# Changing an antibody against the molybdopterin synthase sulfur carrier subunit

The target, the bacterial molybdopterin synthase sulfur carrier subunit (residues unprefixed): MAHVTITAALARYTNGKTEFEYPNVATIRQLIRAFSDEFPDIKPHLEEGVAFAIDGQLFQEALLEPIQPDSEVHILPQIGGG

The starting antibody Fv (heavy chain H:, light chain L:, each numbered sequentially): VH: QVQLQESGPGLVKPSETLSLTCTVSGFPLNIPLWHWVRQAPGKGLEWLGVIYFRGYAEYNTPFTSRLTISVDTSKNQFSLKLSSVTAADTAVYYCARRDPKRADHWGQGTLVTVSS VL: EIVLTQSPDFQSVTPKEKVTITCRASQSVSKYLHWYQQKPDQSPKLLIKHASTLLSGIPSRFSGSGSGTDFTLTINSLEAEDAATYYCQQTEFFPPTFGQGTKLEIK

Folding the sequences together gives this model.
């Protein structure tokens, strides 16, 4: 089960929930699909303007990045310049 | 090995700004999820806020107008500023980071007293 | 905001006894409930994450159970070093919140 945490800014699309688990996802693209299937209103906001932290490492463009069955993934607003 | 250490003045006058710094060693601050938590004497734990990136933080609702959390990656430090303090802000202040696969990392805490 | 209510607030216990501490959430937090131990003059220490997952290095006499709104921390043979205050924390909903604490003392 990949474990997903989102920021409060995104929780408006998930009925206020900030932690989730998804089985059988091996990439960020698969995770986005599973998440968007559960919460359709979040989909446009996952496709642009977000960054992903995968097991503590930050990725700005992450779609093909692999995740492990027990990975911890954080979905964060993308903020310009770092 | 990750270590966190709070620092700052132990005494702050009412209506002034409480300012604390957390110095981090053994881990870079360019990775998200750095928290501040406080504990009033004899009371429970209160979550204050988190910083994800340079320039992006989220705060507990009672503190949104008074609290600023920021990061200085060149010094490997993140900071807390709490404006317009009263005696109710007297507490031990902790900085913390949750390791996604391991135990949490907490500083030792620093007592800040708000008194005339 | 999610309110976590712990019971009891305080308990004086004899070594080697079984101790049970409960945490009740004001609404379901699924399994996203965590237990911390805080000894006097020390920082909090995470014991159990996600209701029942014991962290590495934590003695096996500690266990957690529950899901949704009702959670339990169990110490199955209290040792003197377990005298501390215990907090539950939920992370399902922003902001993260803590219970009010349960203080255990040794007789």
């Amino acid at each position: 089960m990949a474990h997903v945490t989102i920021t409060a800014a995104l929780a408006r699309y998930t009925n206020g929930k900030t932690e989730f688990e998804y089985p059988n996802v091996a990439t960020i693209r698969q995770l986005i699909r599973a998440f968007s299937d559960e919460f359709p209103d979040i989909k446009p906001h996952l496709e642009e303007g977000v960054a992903f932290a995968i097991d503590g490492q930050l990725f700005q463009e992450a779609l093909l990045e692999p995740i492990q069955p027990d990975s911890e993934v954080h979905i964060l607003p993308q903020i310009g310049g770092g | 090995q990750v270590q966190l250490q709070e620092s700052g003045p132990g005494l702050v006058k009412p209506s002034e700004t409480l300012s604390l710094t957390c110095t981090v060693s053994g881990f870079p601050l360019n990775i998200p999820l750095w928290h501040w938590v406080r504990q009033a004497p004899g009371k429970g734990l209160e979550w204050l806020g988190v910083i994800y990136f340079r320039g992006y933080a989220e705060y507990n609702t009672p503190f949104t107008s008074r609290l600023t959390i920021s990061v200085d990656t060149s010094k490997n430090q993140f900071s807390l500023k709490l404006s317009s303090v009263t005696a109710a802000d007297t507490a031990v202040y902790y900085c913390a980071r949750r390791d996604p696969k391991r135990a949490d990392h907490w500083g030792q805490g620093t007592l800040v007293t708000v008194s005339s | 905001e999610i309110v976590l209510t712990q019971s009891p607030d305080f308990q004086s216990v004899t070594p080697k006894e079984k101790v049970t501490i409960t945490c009740r959430a004001s609404q379901s937090v699924s399994k996203y409930l965590h237990w911390y131990q805080q000894k006097p003059d020390q920082s909090p220490k995470l014991l159990i994450k996600h209701a029942s997952t014991l962290l590495s290095g934590i003695p096996s006499r500690f266990s957690g159970s529950g899901s949704g709104t009702d959670f339990t921390l169990t110490i199955n043979s209290l040792e003197a070093e377990d005298a501390a205050t215990y907090y539950c924390q939920q992370t399902e909903f922003f902001p993260p919140t803590f219970g009010q604490g349960t203080k255990l003392e040794i007789k």

All structures and binding outcomes here are computed predictions rather than measurements.

## Trial 1: H:p.Asn30Val

Is H:p.Asn30Val bad news for binding? No, the prediction is neither good nor bad, and the starting design remains the baseline.

Neither polar asparagine nor hydrophobic valine makes a lasting contact with the target from this CDR-H1 position, which probably explains the indifference.

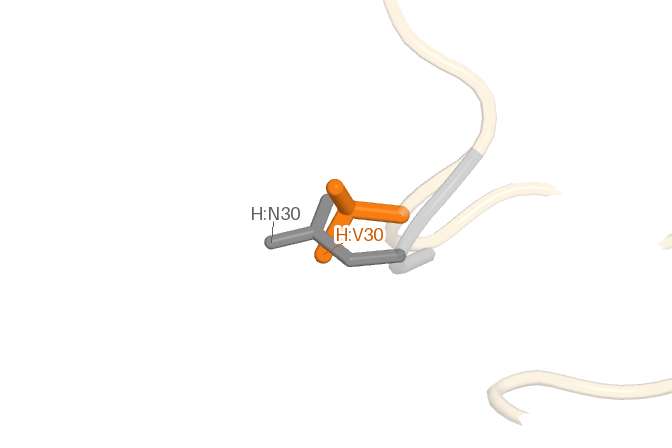
H:p.Asn30Val, with the old side chain gray and the new one orange; target residues, blue in other close-ups, are too distant to appear. Dashes in these pictures mark polar contacts in a single prediction; the description keeps to bonds found in a majority of the models.

## Trial 2: H:p.Gly55Trp

Would the H:p.Gly55Trp variant bind more weakly than the baseline, or more strongly? More strongly, by prediction, and it becomes the new baseline.

Glycine in this part of CDR-H2 only grazes the target's Ile79. Tryptophan lies against Leu58, Leu76 and Ile79. Covering that hydrophobic patch with a broad ring plausibly outweighs the loss of a hydrogen bond from H:Glu58 to the Ala9 backbone.

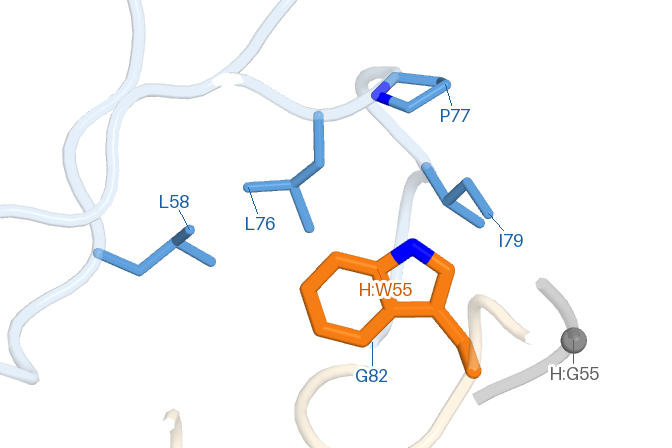
H:p.Gly55Trp with target Leu58, Leu76, Pro77 and Ile79.

## Trial 3: H:p.Tyr56Asn, H:p.Asp99Ser and L:p.Phe93Tyr

True or false: combining H:p.Tyr56Asn, H:p.Asp99Ser and L:p.Phe93Tyr loosens binding? True, predicted binding is less tight, so the baseline stays.

In CDR-H2, H:Tyr56 rests on Thr7 and Pro77, whereas asparagine only brushes Pro77 and Ile79. In CDR-H3, H:Ser99 just reaches Glu72, and the H:Lys101 backbone gains a hydrogen bond to that residue. In CDR-L3, L:Tyr93 keeps phenylalanine's contacts with Gly16 and Lys17. The missing H:Tyr56 ring is a likely cause, though this trial does not isolate it.

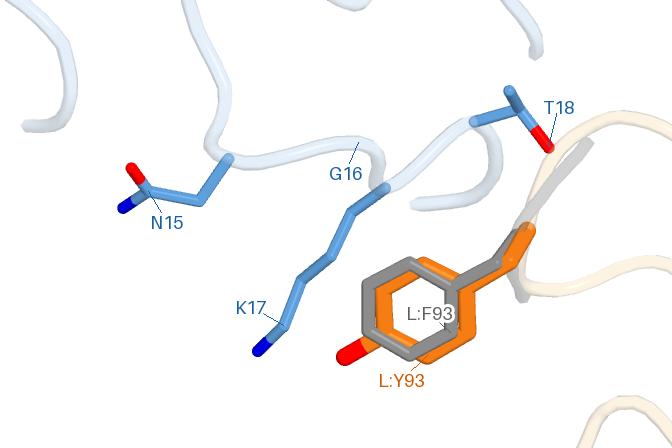
L:p.Phe93Tyr with target residues Asn15 to Thr18.

## Trial 4: H:p.Tyr56Asn

Is H:p.Tyr56Asn alone a gain or a loss for binding? Seemingly a large loss, as modelled, and it is dropped.

Asparagine settles against Ile79, giving up tyrosine's contacts with Thr7 and Pro77, and H:Trp55 loses Leu76 and Ile79. New contacts, including H:Pro32 with Leu76 and H:Phe53 with Gln78, do not compensate. The ring may both cover the target and support its neighbor. The milder loss in trial 3 suggests that the accompanying changes there offset some damage.

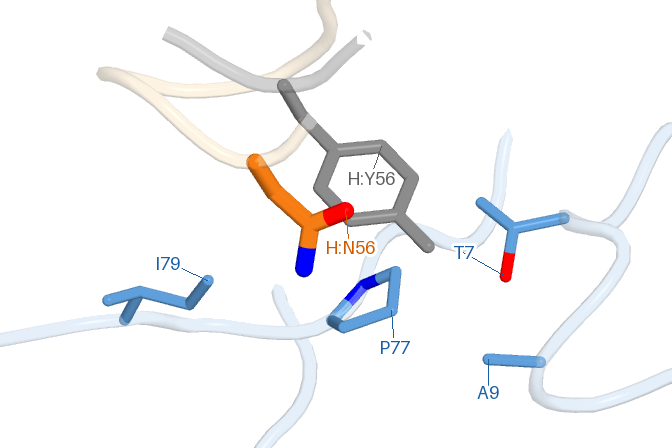
H:p.Tyr56Asn with target Thr7, Ala9, Pro77 and Ile79.

## Trial 5: H:p.Tyr52Asn

Is H:p.Tyr52Asn bad news for binding? Yes, predicted binding weakens, and tyrosine stays.

This CDR-H2 tyrosine touches both Thr7 and Leu76, while asparagine retains only Leu76. The shorter, more polar side chain apparently cannot span the same surface.

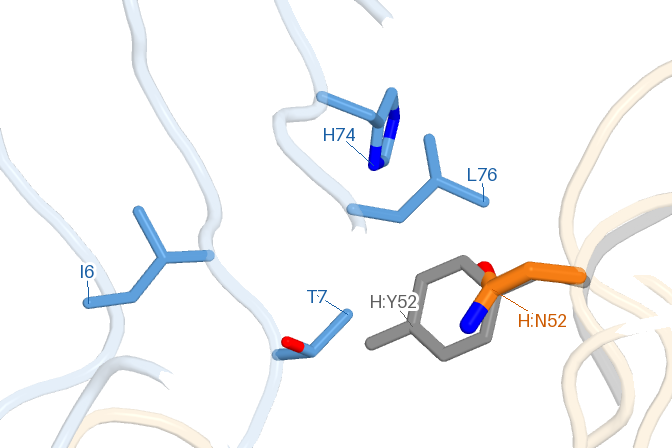
H:p.Tyr52Asn with target Ile6, Thr7, His74 and Leu76.

## Trial 6: L:p.Thr91Asn

Would L:p.Thr91Asn make binding weaker or stronger? Much weaker, the prediction says, so the baseline holds.

L:Thr91 in CDR-L3 hydrogen-bonds to Glu19 and, through its backbone, to Thr18. The variant has no reliable modelled position on the target, so its contacts cannot be read. Asparagine is also polar, but its amide may not reproduce the geometry of threonine's hydroxyl.

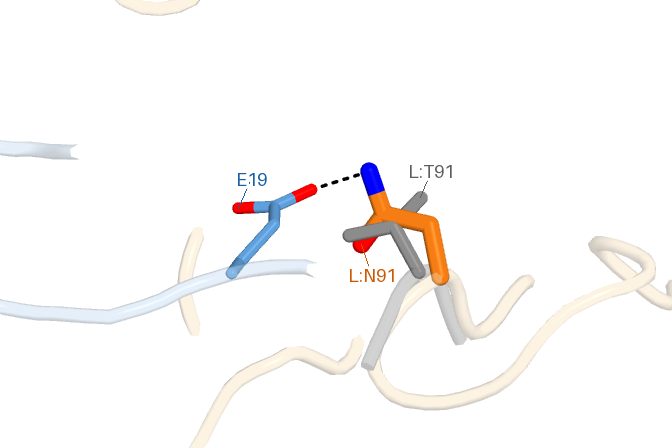
L:p.Thr91Asn with target Glu19.

## Trial 7: H:p.Trp55Gly, L:p.Glu92His and L:p.Phe93Tyr

True or false: the variant with H:p.Trp55Gly, L:p.Glu92His and L:p.Phe93Tyr binds less tightly than the baseline? True, far less tightly by prediction, and none is kept.

The changes remove the tryptophan covering Leu58, Leu76 and Ile79 and alter the ring beside Gly16 and Lys17. They also replace L:Glu92 in CDR-L3, which leans on Lys17 and pairs backbone to backbone with Thr18. The new complex is too uncertain to interpret, and the blame cannot be divided.

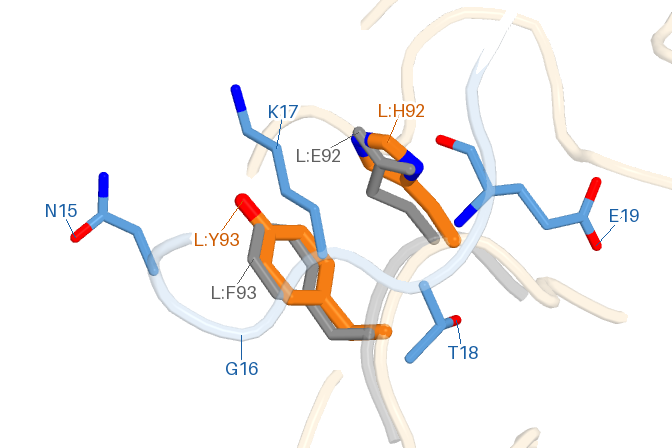
L:p.Glu92His and L:p.Phe93Tyr with target residues Asn15 to Glu19.

## Trial 8: H:p.Tyr56Asn, H:p.Glu58Asp and L:p.Glu92His

Do H:p.Tyr56Asn, H:p.Glu58Asp and L:p.Glu92His add up to a gain or a loss? Seemingly a large loss of predicted binding, leaving the baseline unchanged.

H:Glu58 in CDR-H2 sits against Thr7 and Ala8 and hydrogen-bonds to the Ala8 backbone. Aspartate might be too short for that, but no dependable structure emerges to show it. H:p.Tyr56Asn is already very costly alone, so the effects of the other changes remain unclear.

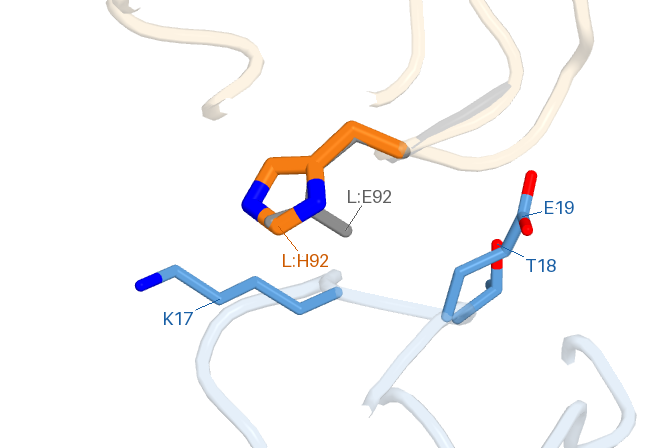
L:p.Glu92His with target Lys17, Thr18 and Glu19, the variant superimposed on the baseline's pose.

## Trial 9: L:p.Thr91Lys

Is L:p.Thr91Lys bad news for binding? Yes, very bad news in the prediction, and threonine is retained.

Lysine forms a salt bridge with Glu19 but loses threonine's hydrogen bonds to Thr18 and Glu19. The target's Glu19 also parts from L:Tyr32 and ends up near the like charge of L:Glu92. An attractive charge pair seems unable to pay for disturbing its surroundings.

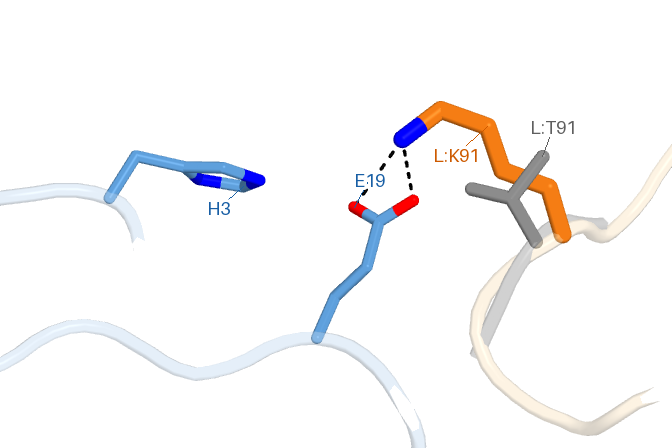
L:p.Thr91Lys with target His3 and Glu19.

## Trial 10: L:p.Tyr32Ala

Would the L:p.Tyr32Ala variant bind more weakly or more strongly? More weakly, as computed, so it is set aside.

The CDR-L1 tyrosine covers Glu19 and Phe20, while alanine scarcely reaches Glu19. The salt bridge from L:Lys31 to Glu21 disappears too. L:His50 now meets His3 and L:Glu92 forms a salt bridge with Lys17, but these apparently cannot replace what the ring provides.

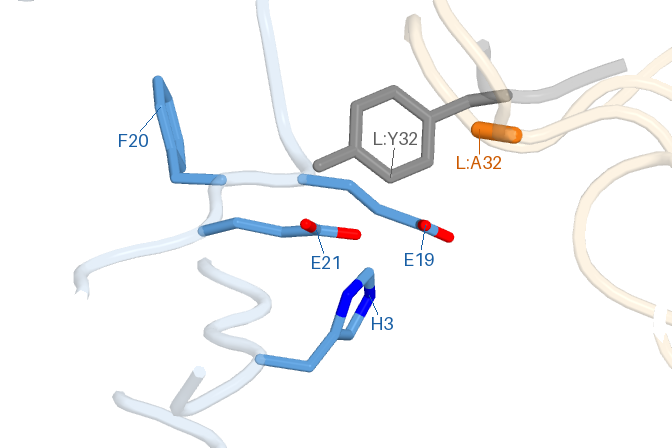
L:p.Tyr32Ala with target His3, Glu19, Phe20 and Glu21.

## Trial 11: L:p.Glu92His

True or false: L:p.Glu92His alone loosens binding? True, predicted binding falls sharply, and the baseline stands.

Glutamate's hydrogen bonds to Thr18 use its backbone, which might suggest that any side chain would do. Yet with histidine the antibody cannot be placed with confidence. A rigid ring may fit beside Lys17 less easily than a flexible chain does.

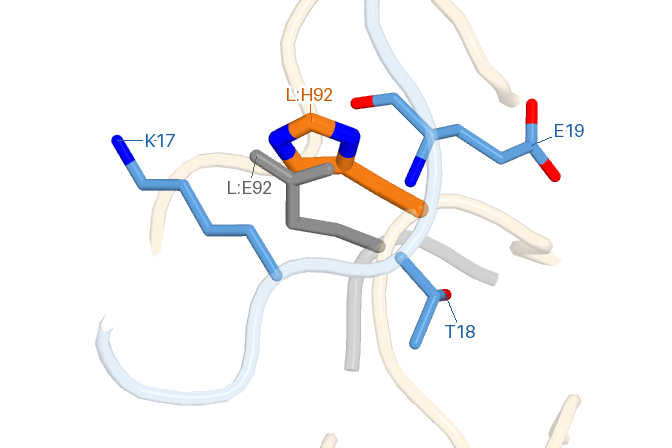
L:p.Glu92His with target Lys17, Thr18 and Glu19.

## Trial 12: L:p.Thr91Val

Is L:p.Thr91Val a gain or a loss for binding? A large predicted loss, so it is not carried forward.

Valine has nearly threonine's shape, with a methyl in place of the hydroxyl. That points to the hydrogen bond with Glu19 as important, although the variant gives no trustworthy complex to inspect. Since asparagine and lysine also fare poorly, the site seems to need both small size and a hydroxyl.

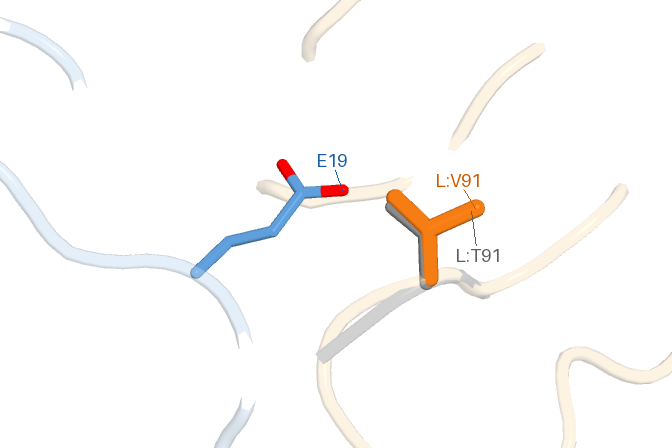
L:p.Thr91Val with target Glu19.

## Trial 13: H:p.Lys101His, L:p.Lys31Ser and L:p.Glu92His

Are H:p.Lys101His, L:p.Lys31Ser and L:p.Glu92His together bad news? Yes, binding is expected to be far weaker, and all are discarded.

In the baseline, H:Lys101 lies against Glu72 and L:Lys31 forms a salt bridge with Glu21. The variant's contacts are unresolved. Removing positive charges near these acidic target residues could hurt, but L:p.Glu92His alone is enough for a large loss.

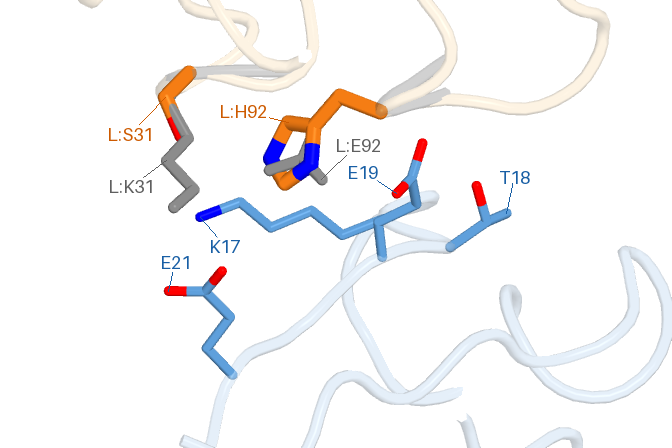
L:p.Glu92His and L:p.Lys31Ser with target Lys17, Thr18, Glu19 and Glu21, the variant superimposed on the baseline's pose.

## Trial 14: L:p.Phe93Val

Would L:p.Phe93Val leave binding weaker or stronger? Weaker, according to the prediction, so phenylalanine stays.

The ring lies across Gly16 and Lys17, whereas valine reaches only Gly16. Both side chains are hydrophobic, so the difference probably comes from the ring's reach and flat face.

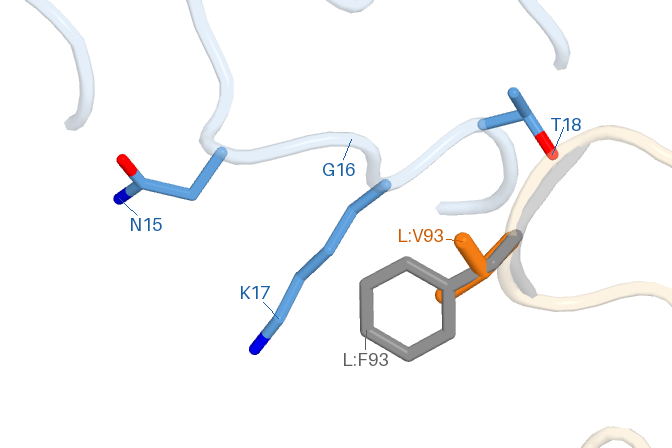
L:p.Phe93Val with target residues Asn15 to Thr18.

## Trial 15: H:p.Trp55Met, L:p.Thr91Lys and L:p.Glu92His

True or false: the variant with H:p.Trp55Met, L:p.Thr91Lys and L:p.Glu92His binds less tightly? True, modelled binding is much weaker, and the baseline is kept.

Methionine holds Ile79 but loses Leu58 and Leu76. L:Lys91 still touches Glu19, without threonine's hydrogen bond to it. L:His92 keeps glutamate's contacts and adds a hydrogen bond to the Glu19 backbone, while H:Lys101 leaves Glu72 and gains a salt bridge with Asp70. Each light-chain change is very costly alone, and the added contacts evidently bring no rescue.

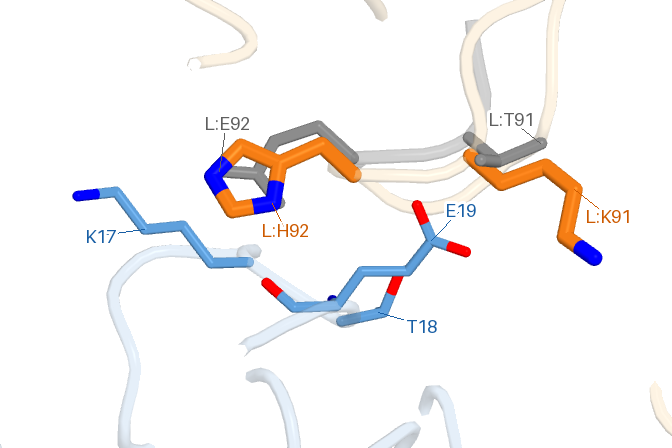
L:p.Glu92His and L:p.Thr91Lys with target Lys17, Thr18 and Glu19.

## Trial 16: H:p.Arg54Asn, H:p.Asp99Ser and L:p.Glu92Gln

Do H:p.Arg54Asn, H:p.Asp99Ser and L:p.Glu92Gln amount to a gain or a loss? Seemingly a large gain in predicted binding, and all enter the baseline.

Neither H:Arg54 nor H:Asp99 engages the target consistently. Now H:Asn54 in CDR-H2 nestles against Leu76 and Ile79 and hydrogen-bonds to the Pro77 backbone, while H:Ser99 hydrogen-bonds to Glu72. L:Gln92 preserves glutamate's contacts and adds a hydrogen bond to the Glu19 backbone. H:Pro100 also reaches His74, and H:Lys101 reaches Met1 and His3. In exchange, H:Trp55 leaves Leu76 and Ile79, and H:Glu58 loses its packing against Ala8.

Neutral hydrogen-bonding groups plausibly suit the surroundings of the target's Glu19 and Glu72 better than acids do, but no change is tested alone, so the credit belongs to the set.

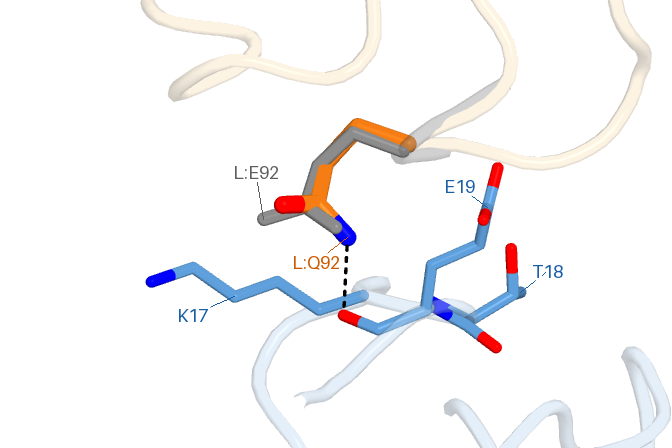
L:p.Glu92Gln with target Lys17, Thr18 and Glu19.

## What this target wants from a binder

The best design overall carries H:p.Gly55Trp, H:p.Arg54Asn, H:p.Asp99Ser and L:p.Glu92Gln, and is predicted to bind far better than the starting antibody.

Its sequence: VH: QVQLQESGPGLVKPSETLSLTCTVSGFPLNIPLWHWVRQAPGKGLEWLGVIYFNWYAEYNTPFTSRLTISVDTSKNQFSLKLSSVTAADTAVYYCARRSPKRADHWGQGTLVTVSS VL: EIVLTQSPDFQSVTPKEKVTITCRASQSVSKYLHWYQQKPDQSPKLLIKHASTLLSGIPSRFSGSGSGTDFTLTINSLEAEDAATYYCQQTQFFPPTFGQGTKLEIK

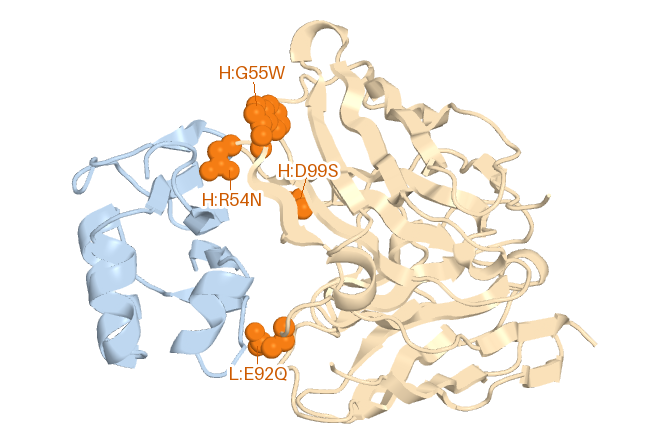
The whole final complex, with the target pale blue, the binder pale orange and side chains that differ from the start as orange spheres.

Along the target's Gly16 to Glu21, the predictions favor a precise light-chain fit. That means a small hydroxyl-bearing side chain at L:Thr91, aromatic rings at L:Tyr32 and L:Phe93, and a flexible polar residue such as L:Gln92, whose backbone pairs with Thr18. L:Lys31 supplies a positive partner for Glu21.

Around Thr7 and Leu76 to Ile79, they favor the rings of H:Tyr52 and H:Tyr56, with H:Glu58 bonded to the Ala8 backbone. H:Trp55 improves on glycine when introduced, although H:Asn54 takes over its contacts with Leu76 and Ile79 in the best design. Near Glu72, the favored combination has a small, neutral H:Ser99 beside H:Pro100 and H:Lys101.

The predictions disfavor exchanging the tested interface rings for small side chains, replacing L:Glu92 with histidine, and replacing L:Thr91 with asparagine, valine or lysine, even when a new salt bridge results.